The binder covered a largely hydrophobic patch on the sulfurtransferase complex subunit TusB from Aliidiomarina. One target helix supplied a tyrosine, a tryptophan and several valines, with charged residues and a short strand around the rim.

The target sequence: MALLHVFSSFESFQRGISVIHSMSDEDSVLLRADALYQLVGDAQFGPRCHALKTDALARGLNPELFASVQWIDYADWVDLVVAHDASIDW

The starting design, a 90-residue minibinder: MSRREFIKELMKKFLKNAQEAFERGESPDDPETVELAKQIVTLAEPVADRIQALLSVMKSPGYKGKPWYEALGYKSPEEFYDALVEALDQ

Here is the predicted structure of the unmutated complex.
């Protein structure tokens, strides 16, 4: 079962780290909204971690400074939802 | 046809397809519906979060026994459409 894990708050950071370390190889992560502030810290993000570019730009975060995530737009997000069996909001 | 009217027609078709998928107990992931969603979120960023919320709700674990629009906090598909149009005009 492939799950898309969507994090939209800063407070979900601990869950984001735990999910990234324990999720199956079929799972993916999307960071958006205030969850994007988690990129400023020392946390490592896996190759299946995505971040919403427009939310970052609205917050003054420069995507070029955070190469450990895959930057996506809304159309890419539609594709992610369709490619997974379920979408979970944390 | 104006850009606004074109986007509204895409939204109507998308919502019609989503409602029909819901009535069949299916996710709205057929190619036509996916392409409509991608066009809408690309052309009309102000409505993108609402389009994504609908897709995510119909892919959510535990999504059962209630209409997609009730899961999003609306009384009807028409109320949701009105909210999309209101957002589009911002």
């Amino acid at each position: 079962m492939a799950l898309l894990h969507v994090f939209s708050s800063f407070e979900s950071f601990q869950r984001g780290i735990s999910v990234i370390h324990s999720m199956s190889d079929e799972d993916s992560v999307l960071l958006r909204a205030d969850a994007l502030y988690q990129l400023v810290g020392d946390a490592q993000f896996g190759p299946r971690c995505h971040a919403l570019k427009t939310d970052a730009l609205a917050r003054g975060l420069n995507p070029e400074l955070f190469a450990s995530v895959q930057w996506i737009d809304y159309a890419d997000w539609v594709d992610l939802v369709v490619a997974h069996d379920a979408s979970i909001d944390w | 046809m104006s850009r606004r009217e074109f986007i509204k027609e895409l939204m109507k078709k998308f919502l019609k397809n989503a409602q029909e998928a819901f009535e069949r107990g299916e996710s709205p992931d057929d190619p036509e519906t996916v392409e409509l969603a991608k066009q809408i979120v690309t052309l009309a960023e102000p409505v993108a979060d609402r389009i994504q919320a609908l897709l995510s709700v119909m892919k959510s674990p535990g999504y059962k026994g209630k209409p997609w629009y009730e899961a999003l906090g609306y009384k009807s598909p028409e109320e949701f459409y009105d909210a999309l149009v209101e957002a589009l005009d911002q």

The binder met this patch mainly through its second and third helices, and each mutant was made from the running best. All structures and binding effects here were computed rather than measured, and may be mistaken.

## Mutant 1: L55I+K59F

In the binder's third helix, Leu55 rested on target Val78, while Lys59 touched target Val81 and hydrogen-bonded to the target backbone at His84 and Ser87. In the L55I+K59F mutant, the binder's predicted hold on the target was weaker. Both new side chains found target valines, but the backbone bonds disappeared, a loss the added packing probably could not repay.

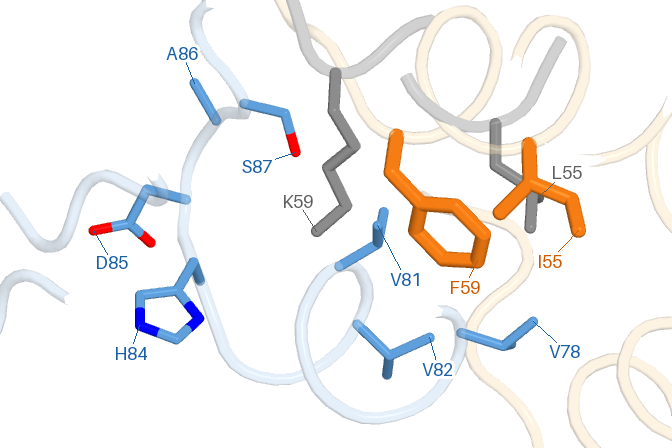
L55I+K59F near target Val78, Val81 and Val82, with old side chains gray, new ones orange and target residues blue. In every panel, a dashed line is a polar contact in that particular model; the discussion ignores those that don't recur across predictions.

## Mutant 2: D29E+Q52K

Binder Asp29, in a loop, touched target Val82. Gln52, in the third helix, lay against target Tyr74 and Trp77 and hydrogen-bonded to the tyrosine's backbone. D29E+Q52K was expected to weaken binding greatly. Glu29 kept its contact, while Lys52 left the tyrosine, reaching target Val81 and forming a salt bridge with target Asp89. Placing a charge among hydrophobic residues may have cost more than that bridge returned.

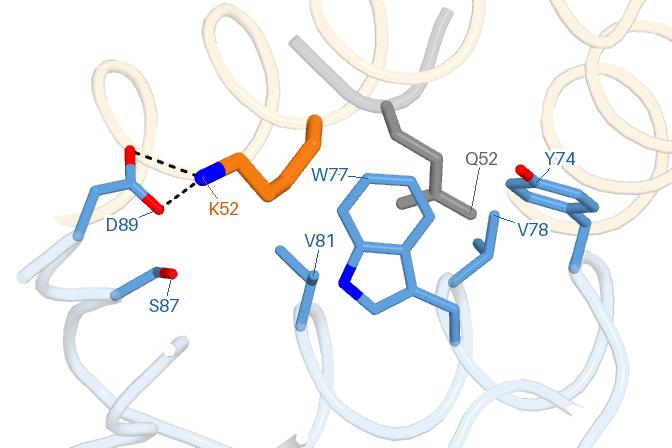
Q52K beside target Tyr74, Trp77, Val81 and Asp89.

## Mutant 3: Q52I+S56T

Binder Gln52 changed again, together with Ser56, which grazed target Val81 and Ser87 one turn along the helix. Built from the running best, Q52I+S56T was predicted to be the stronger binder. Ile52 gave up the backbone bond and nestled against target Trp77 and Val78, and Thr56 met target Ser87. A better hydrophobic fit was plausible, though neither change was tested alone. Both were carried forward.

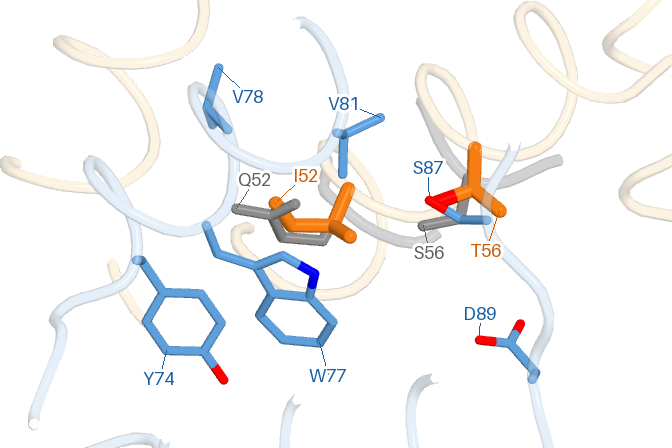
Q52I+S56T with target Trp77, Val78 and Ser87.

## Mutant 4: V34M+E45Y

Val34, in the binder's second helix, touched target Val82. Glu45, in the third, contacted target Thr54 and Tyr74, hydrogen-bonding to the threonine. With V34M+E45Y, modelled target engagement fell below that of the running best. Met34 still reached the valine, but Tyr45 kept only the tyrosine contact. The missing hydrogen bond or the extra bulk could have been responsible.

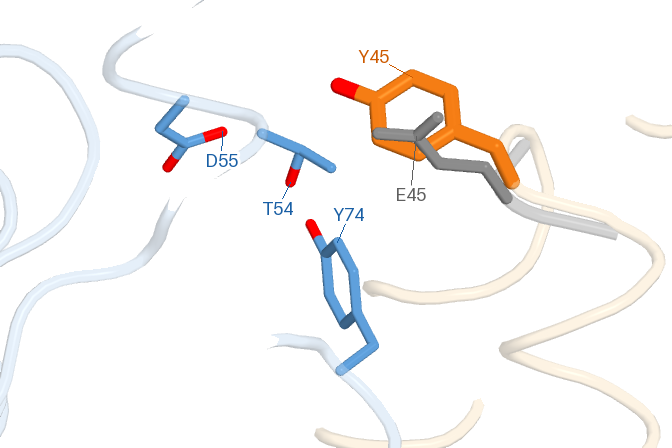
E45Y near target Thr54, Asp55 and Tyr74.

## Mutant 5: K16R

Lys16, in the binder's first helix, had no lasting contact with the target. K16R, compared with the running best, was predicted to preserve affinity. Arginine made no steady contact either, so the target probably saw little difference. The change was not kept.

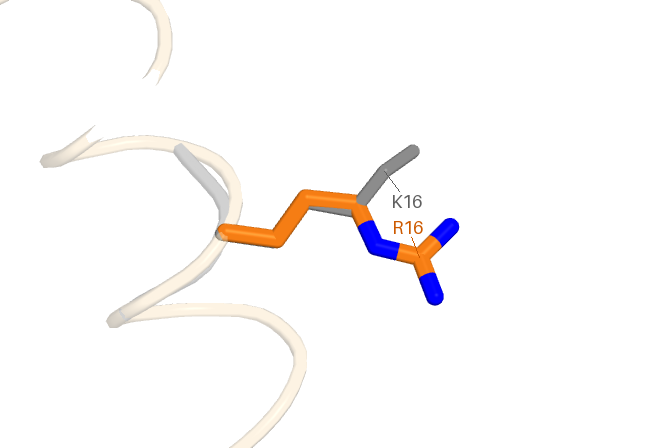
K16R, with no target residue close enough to draw.

## Mutant 6: V41L+E45D

Binder Val41, in the second helix, sat against target Tyr74, Ala75 and Val78, and binder Glu45 reached target Thr54 and Tyr74. Relative to the running best, V41L+E45D made the computed interaction far weaker. Each new residue touched only the tyrosine, which lost its hydrogen bond to binder Asp49. Leucine may have fitted poorly, and aspartate may have been too short to reach the threonine.

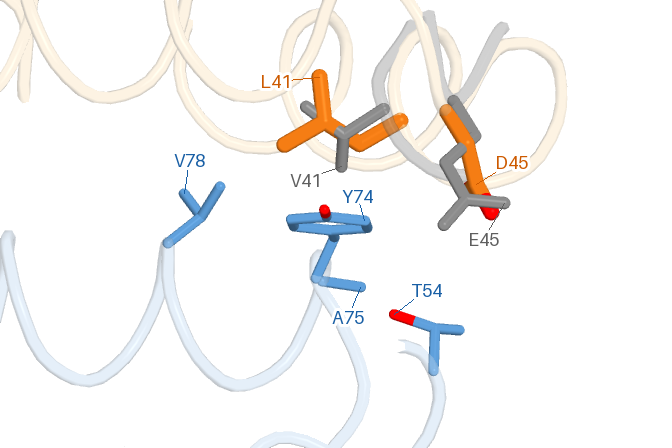
V41L+E45D with target Thr54, Tyr74, Ala75 and Val78.

## Mutant 7: Y63E

Tyr63 lay in a binder loop, without a stable target contact. In the Y63E mutant, the binder's predicted hold was stronger. Glu63 also lacked a steady partner, so the contacts did not explain the gain. Y63E joined Q52I+S56T in the running best.

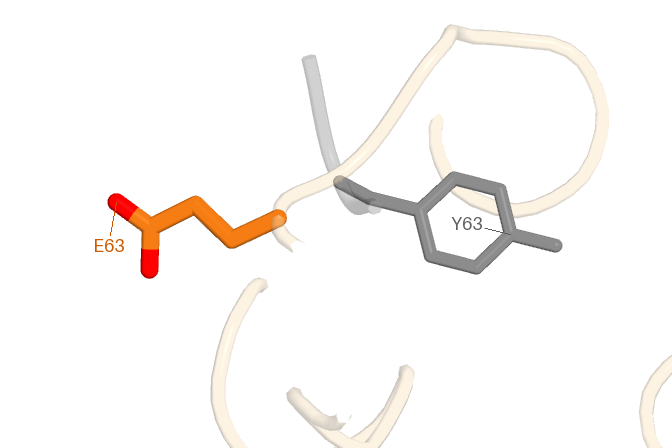
Y63E, with the old binder laid onto the new pose and no target residue near enough to show.

## Mutant 8: D29S+V34F

Binder Asp29 now only brushed target Val82, while binder Val34 sat against it. D29S+V34F was expected to weaken binding. Ser29 had no persistent contact, and Phe34 gained no partner beyond that valine. The ring was perhaps too large for the site.

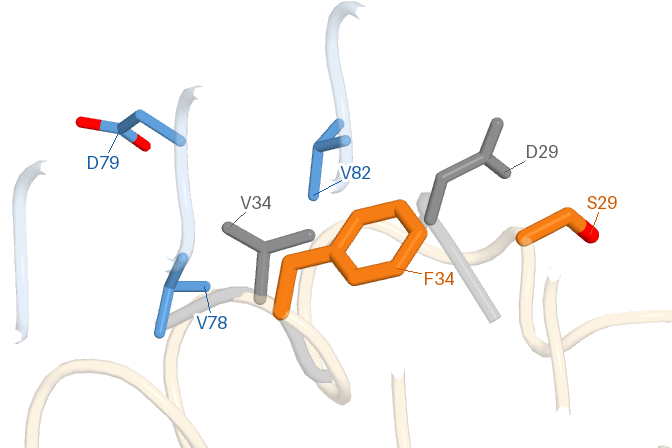
D29S+V34F near target Val78, Asp79 and Val82.

## Mutant 9: D29N+A48D

The lightly engaged binder Asp29 changed alongside Ala48, which faced target Tyr74 from the third helix. Made from the running best, D29N+A48D was by far the weaker binder in the prediction. Neither new residue held a target contact, and binder Val41 lost target Ala75 and Val78. A carboxylate was probably unwelcome against the aromatic ring, although the pairing left that unproven.

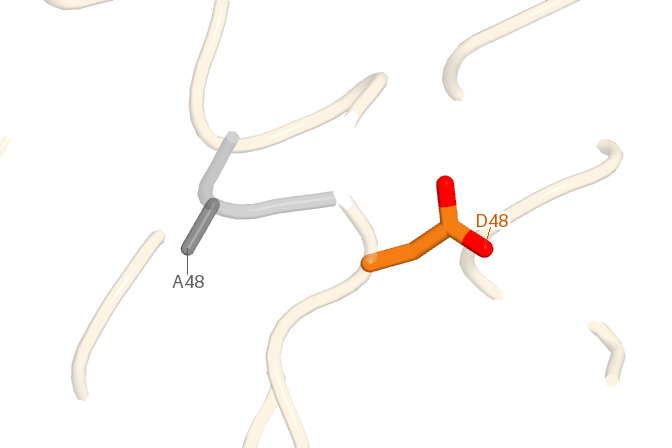
A48D, with the old binder overlaid on the new pose and no target residue within drawing range.

## Mutant 10: V34W

Here binder Val34, the neighbour of target Val82, changed alone. The predicted effect of V34W was reduced target engagement. Trp34 retained that neighbour, but binder Lys38 and Val41 both lost target Ala75, suggesting that bulk here disturbed the seating of the second helix.

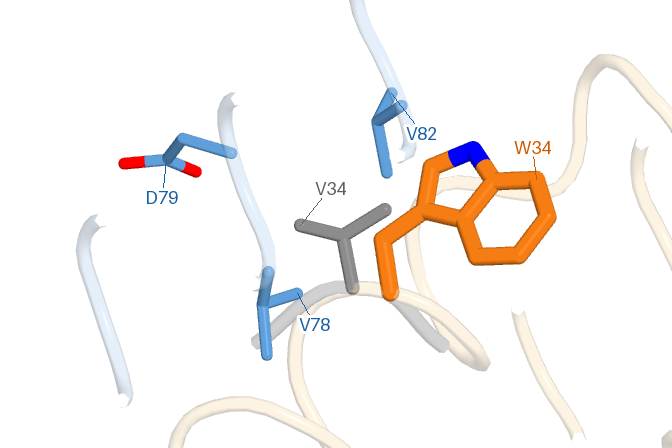
V34W beside target Val78, Asp79 and Val82.

## Mutant 11: S60N

Ser60, in a binder loop, skimmed target Ala86 and Ser87. S60N was predicted to leave affinity about level with the running best. Asn60 leaned on the alanine and hydrogen-bonded to the target serine's backbone, perhaps merely replacing bonds to water. It was not carried forward.

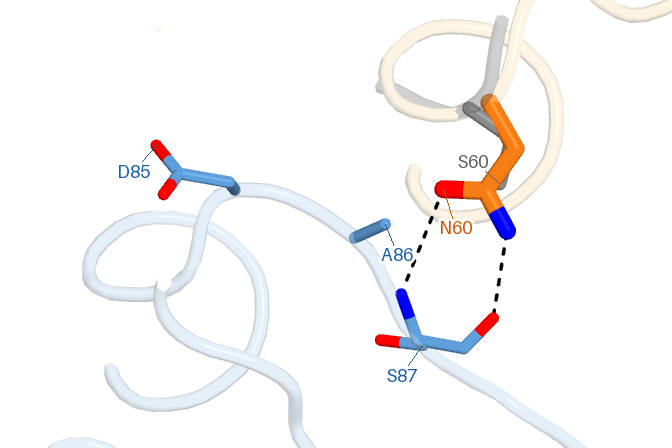
S60N with target Asp85, Ala86 and Ser87.

## Mutant 12: R50L

Arg50 belonged to the binder's third helix but had no regular partner on the target. R50L made the modelled interaction neither stronger nor weaker. Leu50 likewise stayed out of the interface, which probably explained the indifference, and the running best kept its arginine.

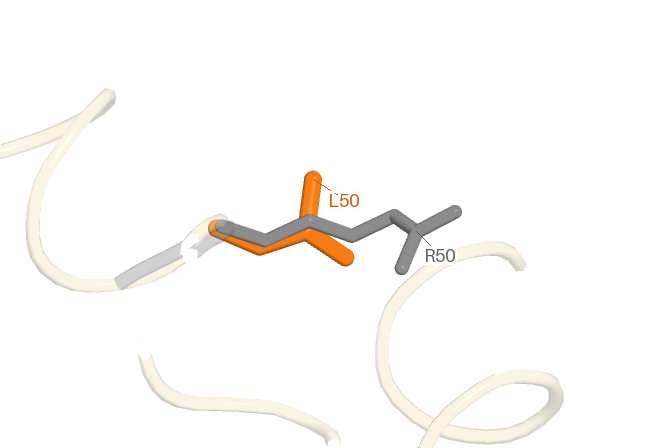
R50L, with no target residue close enough to appear.

## Mutant 13: E45R+K59R

Binder Glu45 touched target Thr54 and Tyr74. Binder Lys59 lay across target Val81 and Val82, hydrogen-bonding to the target backbone at Val82 and His84. In the E45R+K59R mutant, the predicted hold was weaker. Both arginines added hydrogen bonds, and Arg45 formed a salt bridge with target Asp55. However, it also approached target Arg32, and that repulsion may have outweighed the gains.

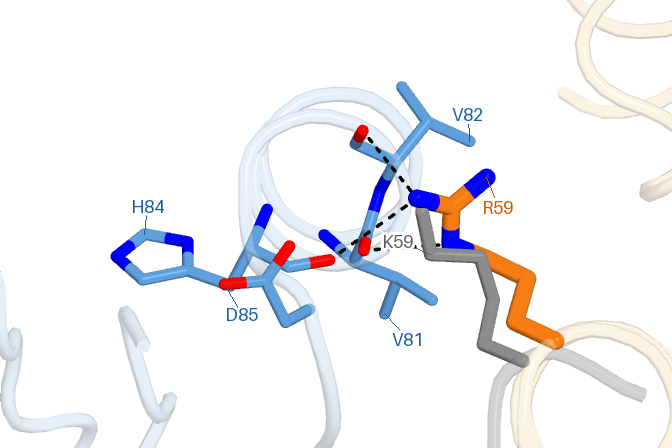
K59R near target Val81, Val82 and His84.

## Mutant 14: D29M+A37I

Binder Asp29 grazed target Val82, and Ala37, in the second helix, met target Val78. D29M+A37I was expected to weaken binding. Met29 remained marginal. Ile37 kept target Val78, but binder Val41 and Leu55 both lost it, as though the larger side chain had crowded them away.

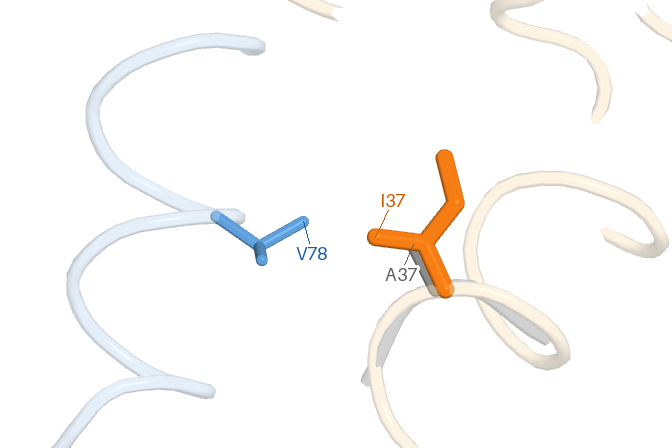
A37I against target Val78.

## Mutant 15: D49E+I52K

Asp49, in the binder's third helix, made a salt bridge with target Arg32 and a hydrogen bond with target Tyr74. Binder Ile52 covered target Trp77 and Val78. Built from the running best, D49E+I52K was predicted to be a much weaker binder. Glu49 kept the bridge but lost the tyrosine, while Lys52 traded target Val78 for target Val81 and a salt bridge to target Asp89. Either change could have contributed.

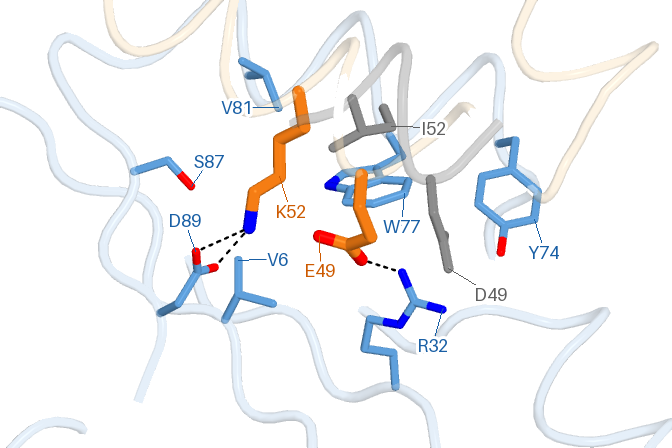
D49E+I52K with target Arg32, Tyr74, Trp77 and Asp89.

## Mutant 16: I52K

Binder Ile52, seated on target Trp77 and Val78, now changed by itself. With I52K, predicted engagement dropped far below that of the running best. No reliable bound arrangement emerged, so new contacts could not be read. The result fitted the idea that this hydrophobic spot tolerated lysine poorly.

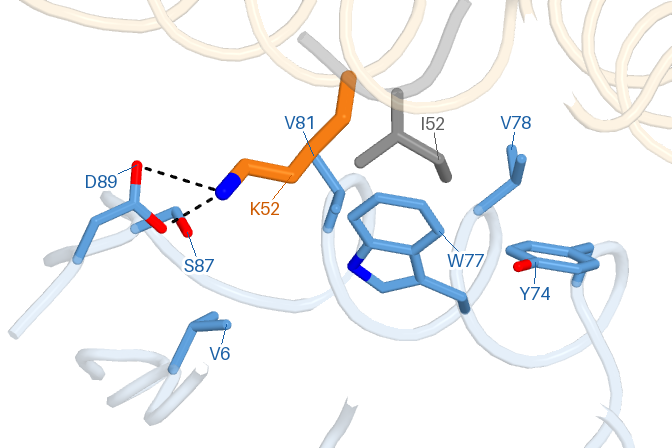
I52K near target Trp77, Val78, Val81 and Asp89.

## Mutant 17: V41G+A48N

Binder Val41 spanned target Tyr74, Ala75 and Val78, and binder Ala48 touched the same tyrosine. V41G+A48N, compared with the running best, was predicted to reduce affinity sharply. Asn48 stayed on the ring, but Gly41 had no steady contact, and binder Glu45 lost both its partners. Glycine removed packing and may have loosened the helix, though asparagine could have shared the blame.

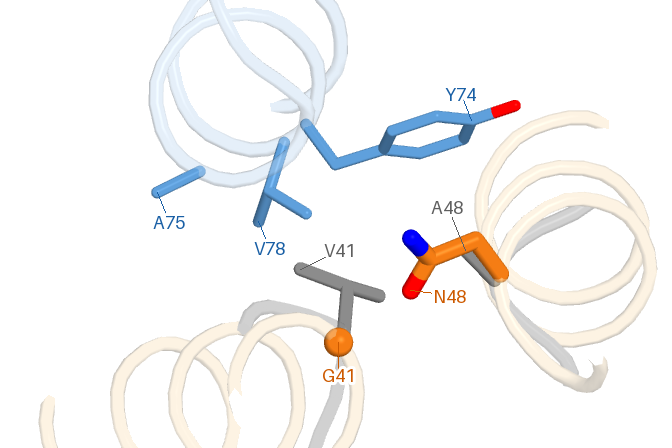
V41G+A48N with target Tyr74, Ala75 and Val78.

## What the target wanted

The best design overall carried Q52I+S56T+Y63E and was predicted to bind far better than the start, with a confidently modelled interface.

Its sequence: MSRREFIKELMKKFLKNAQEAFERGESPDDPETVELAKQIVTLAEPVADRIIALLTVMKSPGEKGKPWYEALGYKSPEEFYDALVEALDQ

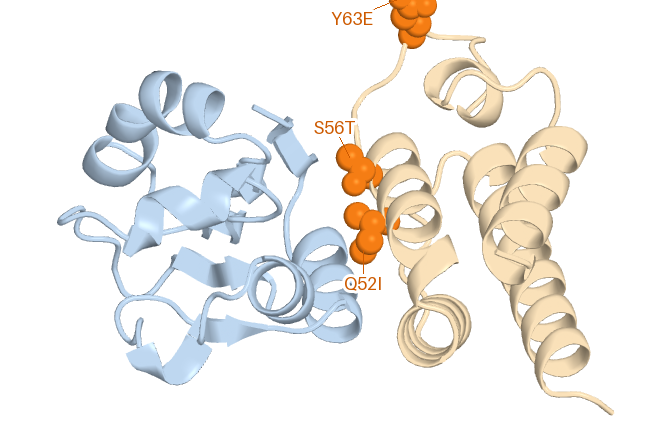
The whole final complex, with the target pale blue, the binder pale orange and the Q52I+S56T+Y63E side chains as orange spheres.

The predictions favored a compact hydrophobic face, with binder Val34, Ala37, Val41, Ala48, Ile52 and Leu55 covering the target helix from Tyr74 to Val82. That meant small side chains at binder positions 37 and 48, valine at 34 and 41, and branched aliphatic ones at 52 and 55. Ile52 earned its place together with Thr56, while Glu63 helped without any steady contact.

Around that face, the favored design kept its polar anchors: binder Lys38 paired with target Asp79, binder Asp49 with target Arg32 and Tyr74, and binder Lys59 with the target backbone. Binder Glu45 stayed against target Thr54 and Tyr74.

The clearest things to avoid in the binder were lysine at 52 and bulk at 34. Paired changes also argued, less directly, against enlarging Ala37, resizing Val41, making Ala48 polar, or replacing Glu45 or Lys59. In these predictions, an extra salt bridge or hydrogen bond was no guarantee of tighter binding.